# Side-chain changes in a minibinder against a Fibrobacter Fic protein

The target is the cell filamentation protein Fic from an unclassified Fibrobacter, and the sequence studied may represent a single domain of it.

Target sequence: MNTTDKKGEIVIYVSDDGSSHLEVKLENETLWLTQKAMAELFEVGVPAISKHLKNIFEEGELEEYNLDAIISVGYRINSSRATQFRKWASQILKEYIVKGFALDDKHRRYS

The site is mostly helical, with hydrophobic side chains such as Leu93, Ile97 and Phe101 lying among charged ones such as Arg86 and Lys94. Strand and loop residues, including Glu9 and Glu29, complete it. The binder, 88 residues long, meets this surface mainly through its third and fourth helices.

Starting binder: SIKELLKEFEELVKDNKKYRKVYKLLKEIYKDRKKLVKENLTAKEVAKIIDEAKKSIDEIKDPKVADKASDILIYILLKILKIYRKNQ

The two are predicted to dock like this:
């Protein structure tokens, strides 16, 4: 799963209290969430997420929203959950970077 | 761009000596992003560098400054990961 998956990857976010589990996609140098995932992250209904996205971006509905959108919505709805997500993101990205270094030392030539 | 985010952060913290230290740390990691990948640093050394940045951000008491610093760190880490994967 690790070295053969060089494109978009799915990582599971688990809230500090374990009550929320949502999929985060790591792709194209950013993080992506669906509207449903953002609703779960920020503890609101999907219609509230949709309303804020329309107010911020004035675009039609998309399947996924990048880090800039996630941050903008979080700032408006639930700054505490947005801060929690930021801390998770830096930790998981650290883990991917560090894990890559450890694995790559064994397989660097042929990946 | 990360350069623009760093420039904005510099302006945000220019009057606070403590927060300017965080700016300098983030700027240095961004400047050295390719060196982190290419200079045969161990996984432990890379982890220590990233952990130092995370700890410095955790010490920020102003939530707006902390969130901005954290966003910048996340973007830098995304760039480092991309550079690392290109060097595979």
């Amino acid at each position: 799963m690790n070295t053969t998956d060089k494109k978009g990857e799915i990582v599971i976010y688990v809230s500090d209290d374990g009550s929320s589990h949502l999929e985060v996609k790591l792709e194209n140098e950013t993080l992506w969430l669906t509207q449903k995932a953002m609703a779960e992250l920020f503890e609101v209904g999907v219609p509230a997420i949709s309303k804020h996205l329309k107010n911020i971006f004035e675009e039609g509905e998309l399947e996924e929203y990048n880090l800039d959108a996630i941050i903008s919505v979080g700032y408006r709805i639930n700054s505490s959950r947005a801060t929690q997500f930021r801390k998770w993101a830096s930790q998981i990205l650290k883990e991917y970077i560090v894990k890559g270094f450890a694995l790559d030392d064994k397989h660097r030539r042929y990946s | 761009s990360i350069k623009e985010l760093l420039k904005e952060f510099e302006e945000l913290v220019k009057d606070n000596k403590k927060y300017r230290k965080v700016y300098k740390l983030l700027k240095e990691i961004y400047k050295d992003r390719k060196k982190l990948v290419k200079e045969n640093l161990t996984a432990k050394e890379v982890a220590k560098i990233i952990d130092e940045a995370k700890k410095s951000i955790d010490e920020i008491k102003d939530p707006k400054v902390a969130d901005k610093a954290s966003d910048i760190l996340i973007y830098i880490l995304l760039k480092i990961l991309k550079i690392y994967r290109k060097n595979q």

All structures and outcomes described here are computational predictions, and none comes from an experiment. Each mutant carries one change to the binder and is compared with the incumbent, the best design up to that point.

## 1. Asp51→Gln

Asp51, in the binder's third helix, lies against the target's Lys94 and forms a salt bridge with it. Glutamine brings no predicted change in standing, so the starting design remains the incumbent. Gln51 hydrogen-bonds to the same lysine, which suggests that a neutral polar partner can substitute for the charge.

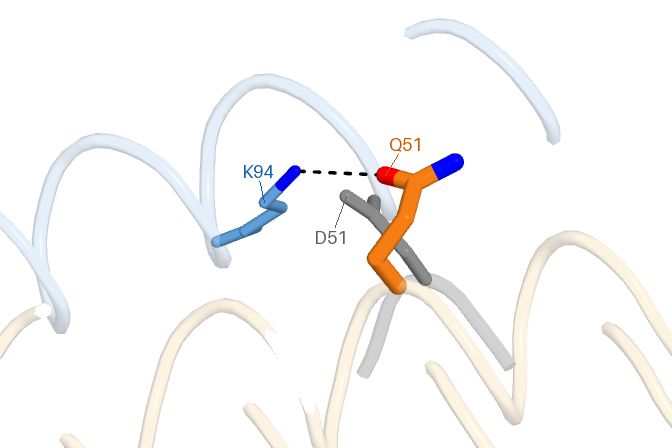
Asp51→Gln beside target Lys94, with the old side chain in gray, the new one in orange and target residues in blue. The close-ups each come from a single predicted structure, whose polar contacts are dashed; a bond that most other predictions lack is treated as absent in the text.

## 2. Leu78→Phe

From the fourth helix, binder Leu78 contacts target Glu29, Thr30 and Leu93. The mutant is predicted to be level with the incumbent and is not retained. Phe78 keeps these neighbors and also reaches target Leu31, so there appears to be room for a ring but little reward for it.

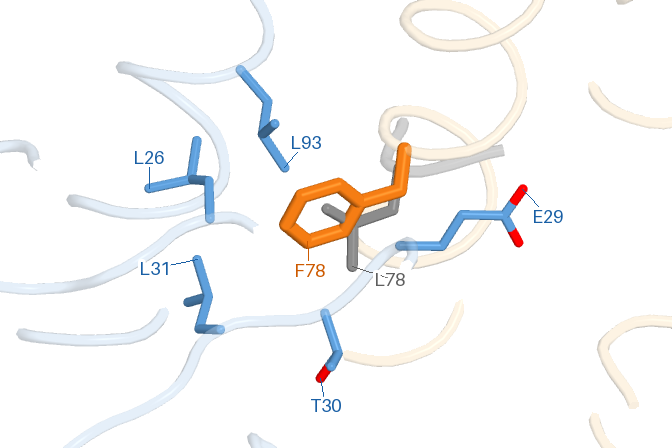
Leu78→Phe among target Leu26, Glu29, Thr30, Leu31 and Leu93.

## 3. Lys82→Tyr

One turn further along, binder Lys82 rests against target Glu29 and pairs with its charge. Tyrosine yields a predicted gain, and this mutant becomes the incumbent. Tyr82 still touches Glu29, without the salt bridge. Binder Leu78 now reaches target Leu31, while binder Asp67 loses its hydrogen bond to target Thr83. A broad, rigid ring may cover this loop better than a flexible lysine does.

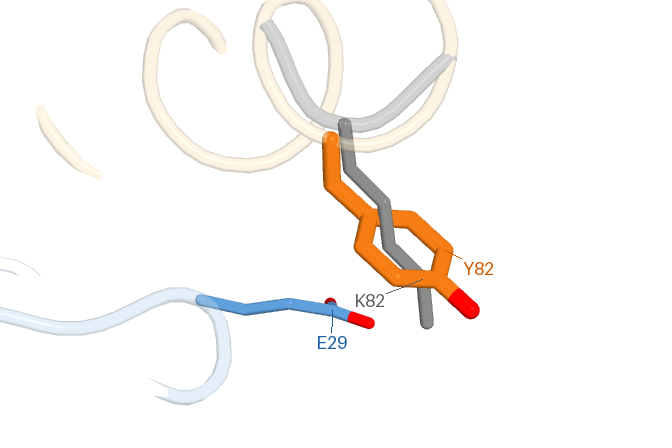
Lys82→Tyr next to target Glu29.

## 4. Ile74→Asp

Ile74 of the binder's fourth helix nestles against target Arg86, Ala89 and Ser90. The predicted loss is large, and the mutant cannot be placed reliably on the target. Aspartate probably removes useful nonpolar packing and buries a charge at a cost that the nearby arginine cannot repay.

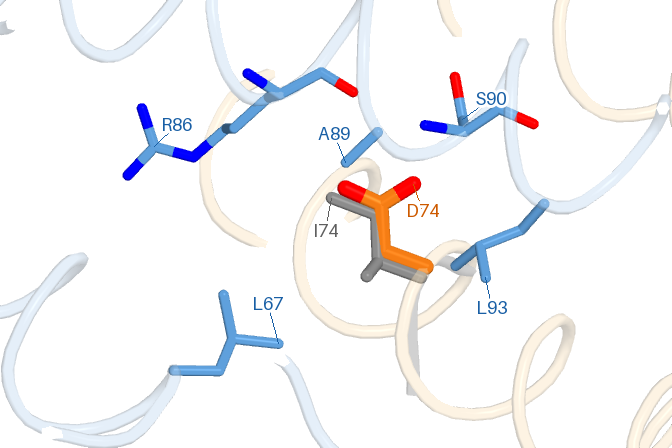
Ile74→Asp, laid onto the earlier design's pose, with target Leu67, Arg86, Ala89, Ser90 and Leu93.

## 5. Leu36→Phe

Leu36, in the binder's second helix, only grazes target Phe101. Neither a gain nor a loss is predicted, and the incumbent stands. Phe36 is just as marginal, and a hydrogen bond from binder Asn40 to target Arg108 disappears. The position seems too remote for added bulk to help.

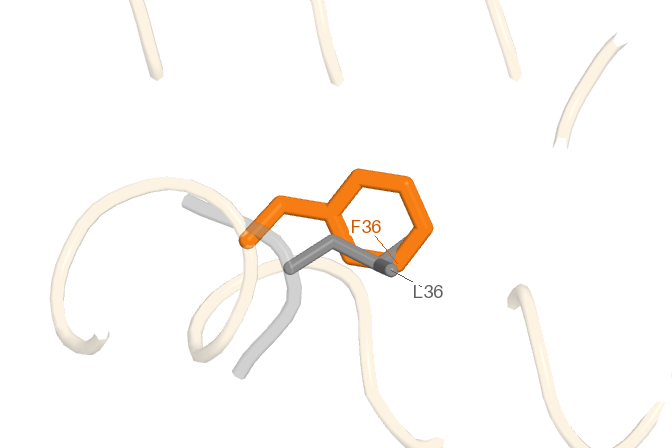
Leu36→Phe, with no target residue near enough to be drawn.

## 6. Lys54→Arg

In the third helix, binder Lys54 hydrogen-bonds to target Gln91. The prediction is essentially unchanged, so lysine stays. Arg54 lies against target Ser90 and Gln91 and hydrogen-bonds to both, but it also brings positive charge close to target Lys94. Repulsion may cancel the benefit of the added contacts.

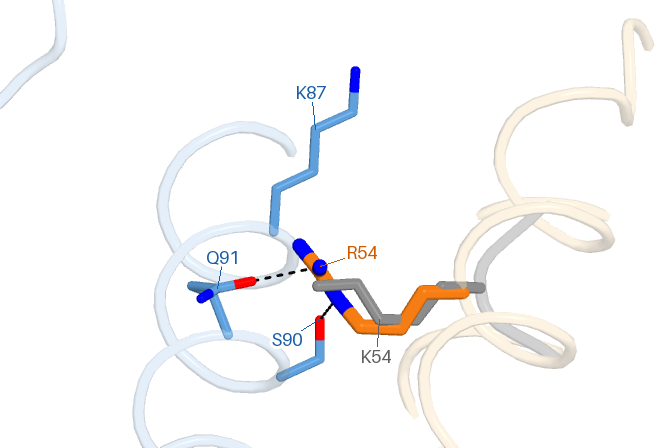
Lys54→Arg near target Lys87, Ser90 and Gln91.

## 7. Arg85→Asn

Near the end of the fourth helix, binder Arg85 forms a salt bridge with target Glu9. Asparagine leaves the predicted standing about where it was and is not adopted. Asn85 has no lasting contact with the target. Elsewhere, binder Asp67 regains target Thr83 and binder Leu78 loses target Leu31. This peripheral ion pair probably contributes little.

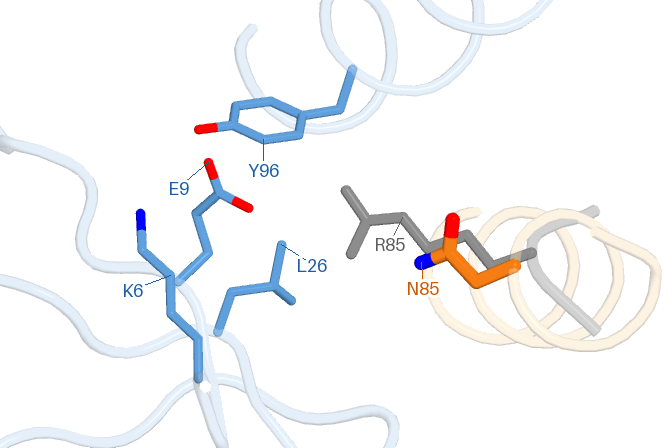
Arg85→Asn with target Lys6, Glu9, Leu26 and Tyr96.

## 8. Asp51→Lys

This change reverses the charge of the binder aspartate that pairs with target Lys94. A large predicted loss follows, with no dependable binding geometry. Because neutral glutamine is tolerated, the missing salt bridge is an unlikely explanation by itself. Repulsion between the facing lysines is more plausible.

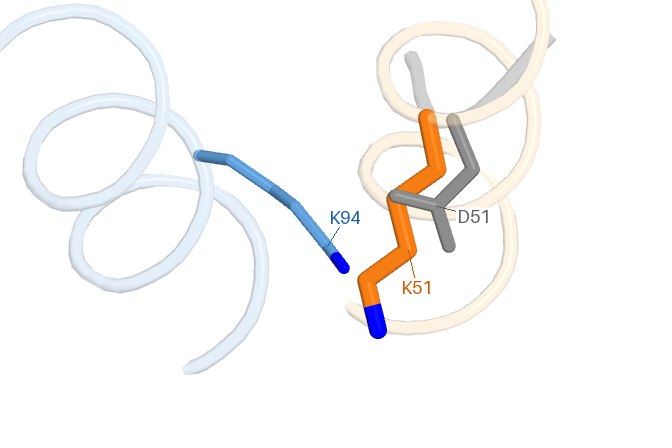
Asp51→Lys, laid onto the earlier design's pose, beside target Lys94.

## 9. Asp51→Trp

Here the same binder aspartate, the partner of target Lys94, gives way to a bulky aromatic residue. The result is again a large predicted loss, and the arrangement of the complex is uncertain. Tryptophan may crowd the lysine while offering it no good hydrogen-bond acceptor. Aspartate and glutamine both supply such an acceptor, whereas lysine does not.

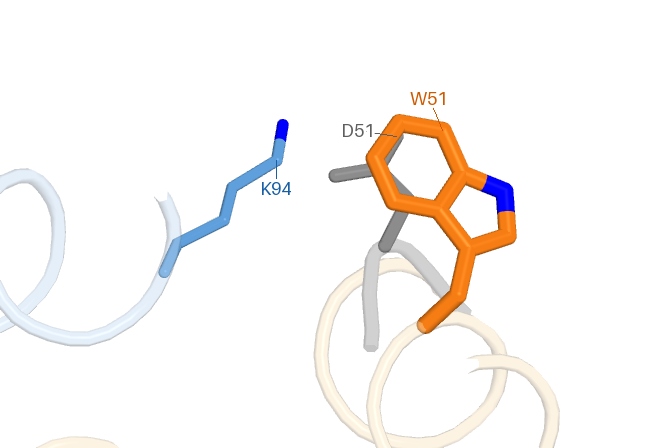
Asp51→Trp beside target Lys94.

## 10. Tyr84→Arg

Binder Tyr84, in the fourth helix, contacts target Gly100, Phe101 and Asp104, hydrogen-bonding to the glycine backbone and to the aspartate. The mutant comes out even in the prediction, and tyrosine is kept. Arg84 preserves the backbone bond and the packing against Gly100 and Phe101, and it forms a salt bridge with Asp104. A long side chain ending in a hydrogen-bond donor seems to serve in either form.

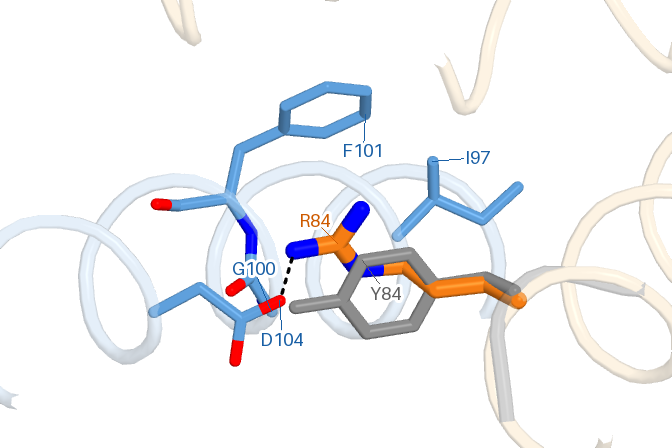
Tyr84→Arg with target Ile97, Gly100, Phe101 and Asp104.

## 11. Ile50→Leu

Ile50, in the binder's third helix, sits against target Lys94 and Ile97. Leucine produces a predicted gain and joins Tyr82 in the new incumbent. Leu50 touches the same residues, but other contacts shift. Binder Lys54 trades its hydrogen bond to target Gln91 for packing against Ser90 and Gln91, binder Asp67 recovers its bond to target Thr83, and binder Asn40 loses its bond to target Arg108. Leucine's different branching and greater helix propensity may seat the helix better, although the contacts do not establish this.

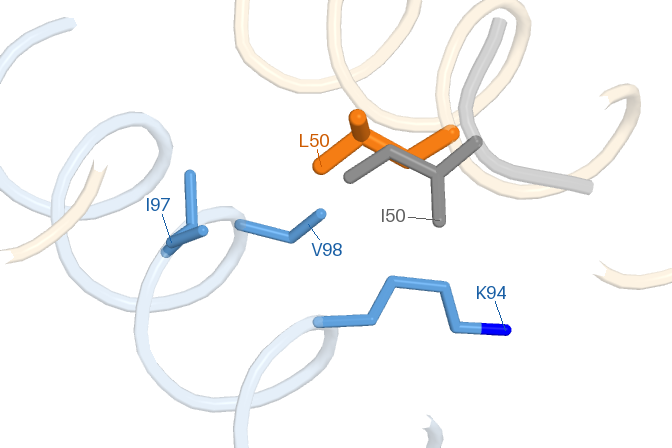
Ile50→Leu against target Lys94, Ile97 and Val98.

## 12. Leu78→Met

Methionine replaces the binder leucine that touches target Glu29, Thr30 and Leu93. The mutant suffers a large predicted loss. Yet Met78 retains all these neighbors and adds target Leu26, so the contacts do not explain the result. Since phenylalanine is tolerated in an earlier incumbent, flexibility is a likelier fault than size.

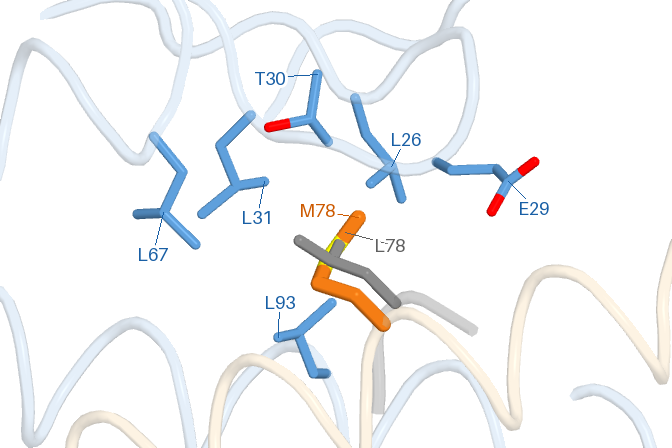
Leu78→Met among target Leu26, Glu29, Thr30, Leu31, Leu67 and Leu93.

## 13. Leu73→Thr

Leu73, in the binder's fourth helix, makes only glancing contact with target Ser90. With threonine the predicted loss is large, and no well-defined complex emerges. So faint a contact hardly accounts for this. Leucine may instead support the binder's own fold, which a smaller, polar, β-branched residue could unsettle.

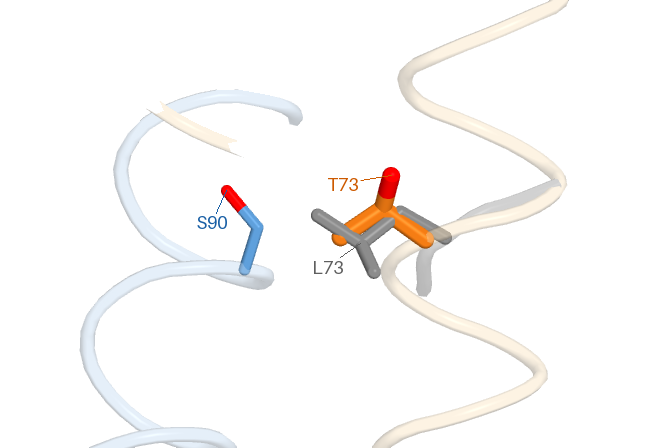
Leu73→Thr, laid onto the earlier design's pose, near target Ser90.

## 14. Asp67→Tyr

Early in the fourth helix, binder Asp67 hydrogen-bonds to target Thr83 and lies against target Arg86 in a salt bridge. This change carries a large predicted loss. Tyr67 scarcely reaches the arginine, binder Ser70 loses contact with it, and binder Asp71 and Tyr75 both part from target Ile71. The compact carboxylate appears to anchor this end of the helix.

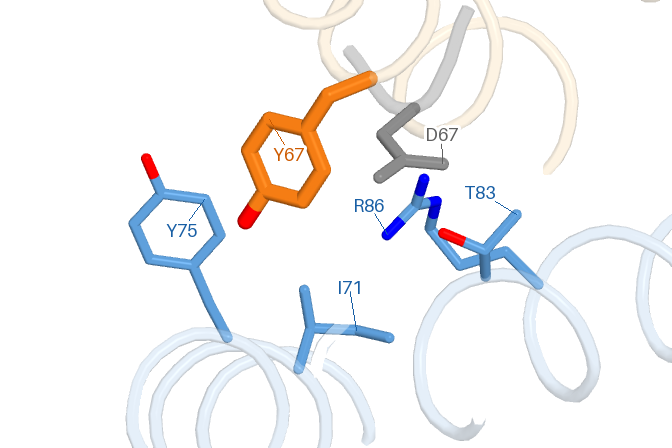
Asp67→Tyr with target Ile71, Tyr75, Thr83 and Arg86.

## 15. Tyr75→Asn

The binder's Tyr75, also in the fourth helix, covers target Leu67 and Ile71 and hydrogen-bonds to target Asp68. Shortening it to asparagine results in a large predicted loss. Asn75 makes no persistent target contact, binder Asp67 loses its bond to target Thr83, and binder Asp71 no longer rests against target Ile71 or Arg86. The ring probably both shields a hydrophobic patch and steadies the neighboring polar contacts.

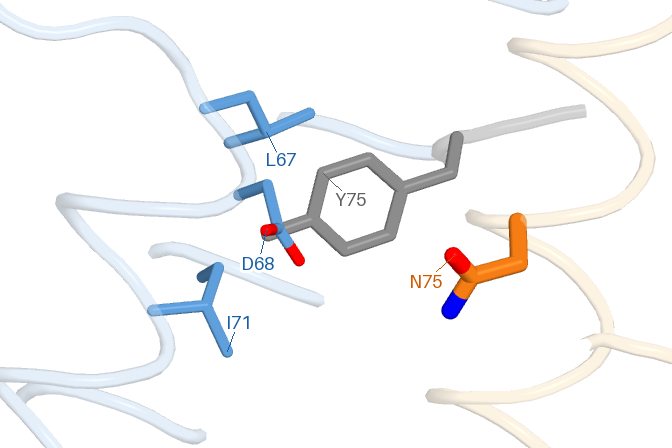
Tyr75→Asn facing target Leu67, Asp68 and Ile71.

## 16. Asn40→Asp

Asn40, in a binder loop, just brushes target Arg108. Aspartate gives a plain predicted loss, and the incumbent is retained. Despite its complementary charge, Asp40 forms no stable contact with the target. The cause is unclear from the interface and may lie within the loop itself.

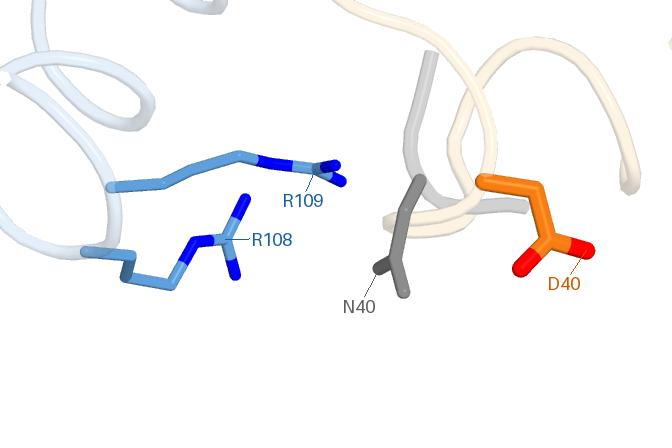
Asn40→Asp near target Arg108 and Arg109.

## The resulting design

The best design overall is mutant 11, which carries Lys82→Tyr and Ile50→Leu. Together these give a large predicted gain over the start, and the interface is modelled with confidence.

Final binder: SIKELLKEFEELVKDNKKYRKVYKLLKEIYKDRKKLVKENLTAKEVAKILDEAKKSIDEIKDPKVADKASDILIYILLKILYIYRKNQ

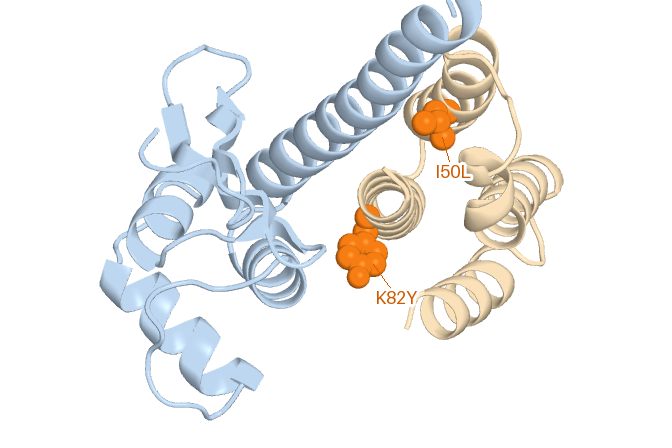
The whole final complex, with the target in pale blue, the binder in pale orange and the side chains that differ from the start as orange spheres.

## What the target asks of a binder

The predictions favor nonpolar side chains along the target helix that runs from Arg86 to Phe101. On the binder, these include leucine at 50, isoleucine at 74 and leucine or phenylalanine at 78, alongside the untested Leu77, Ile80 and Leu81. Tyrosine is favored at binder position 75, over target Leu67 and Ile71, and at 82, against target Glu29.

The polar contacts that seem to matter most are binder Asp67 with target Thr83 and Arg86, and an acceptor such as aspartate or glutamine at binder position 51, facing target Lys94. Binder positions 36, 54, 84 and 85 each tolerate the substitution tried, without predicted benefit.

The binder changes to avoid are lysine or tryptophan at 51, tyrosine at 67, threonine at 73, aspartate at 74, asparagine at 75, methionine at 78 and, less severely, aspartate at 40. Overall, the predictions favor well-fitted hydrophobic packing held by these polar anchors, and additional contacts alone do not ensure a gain.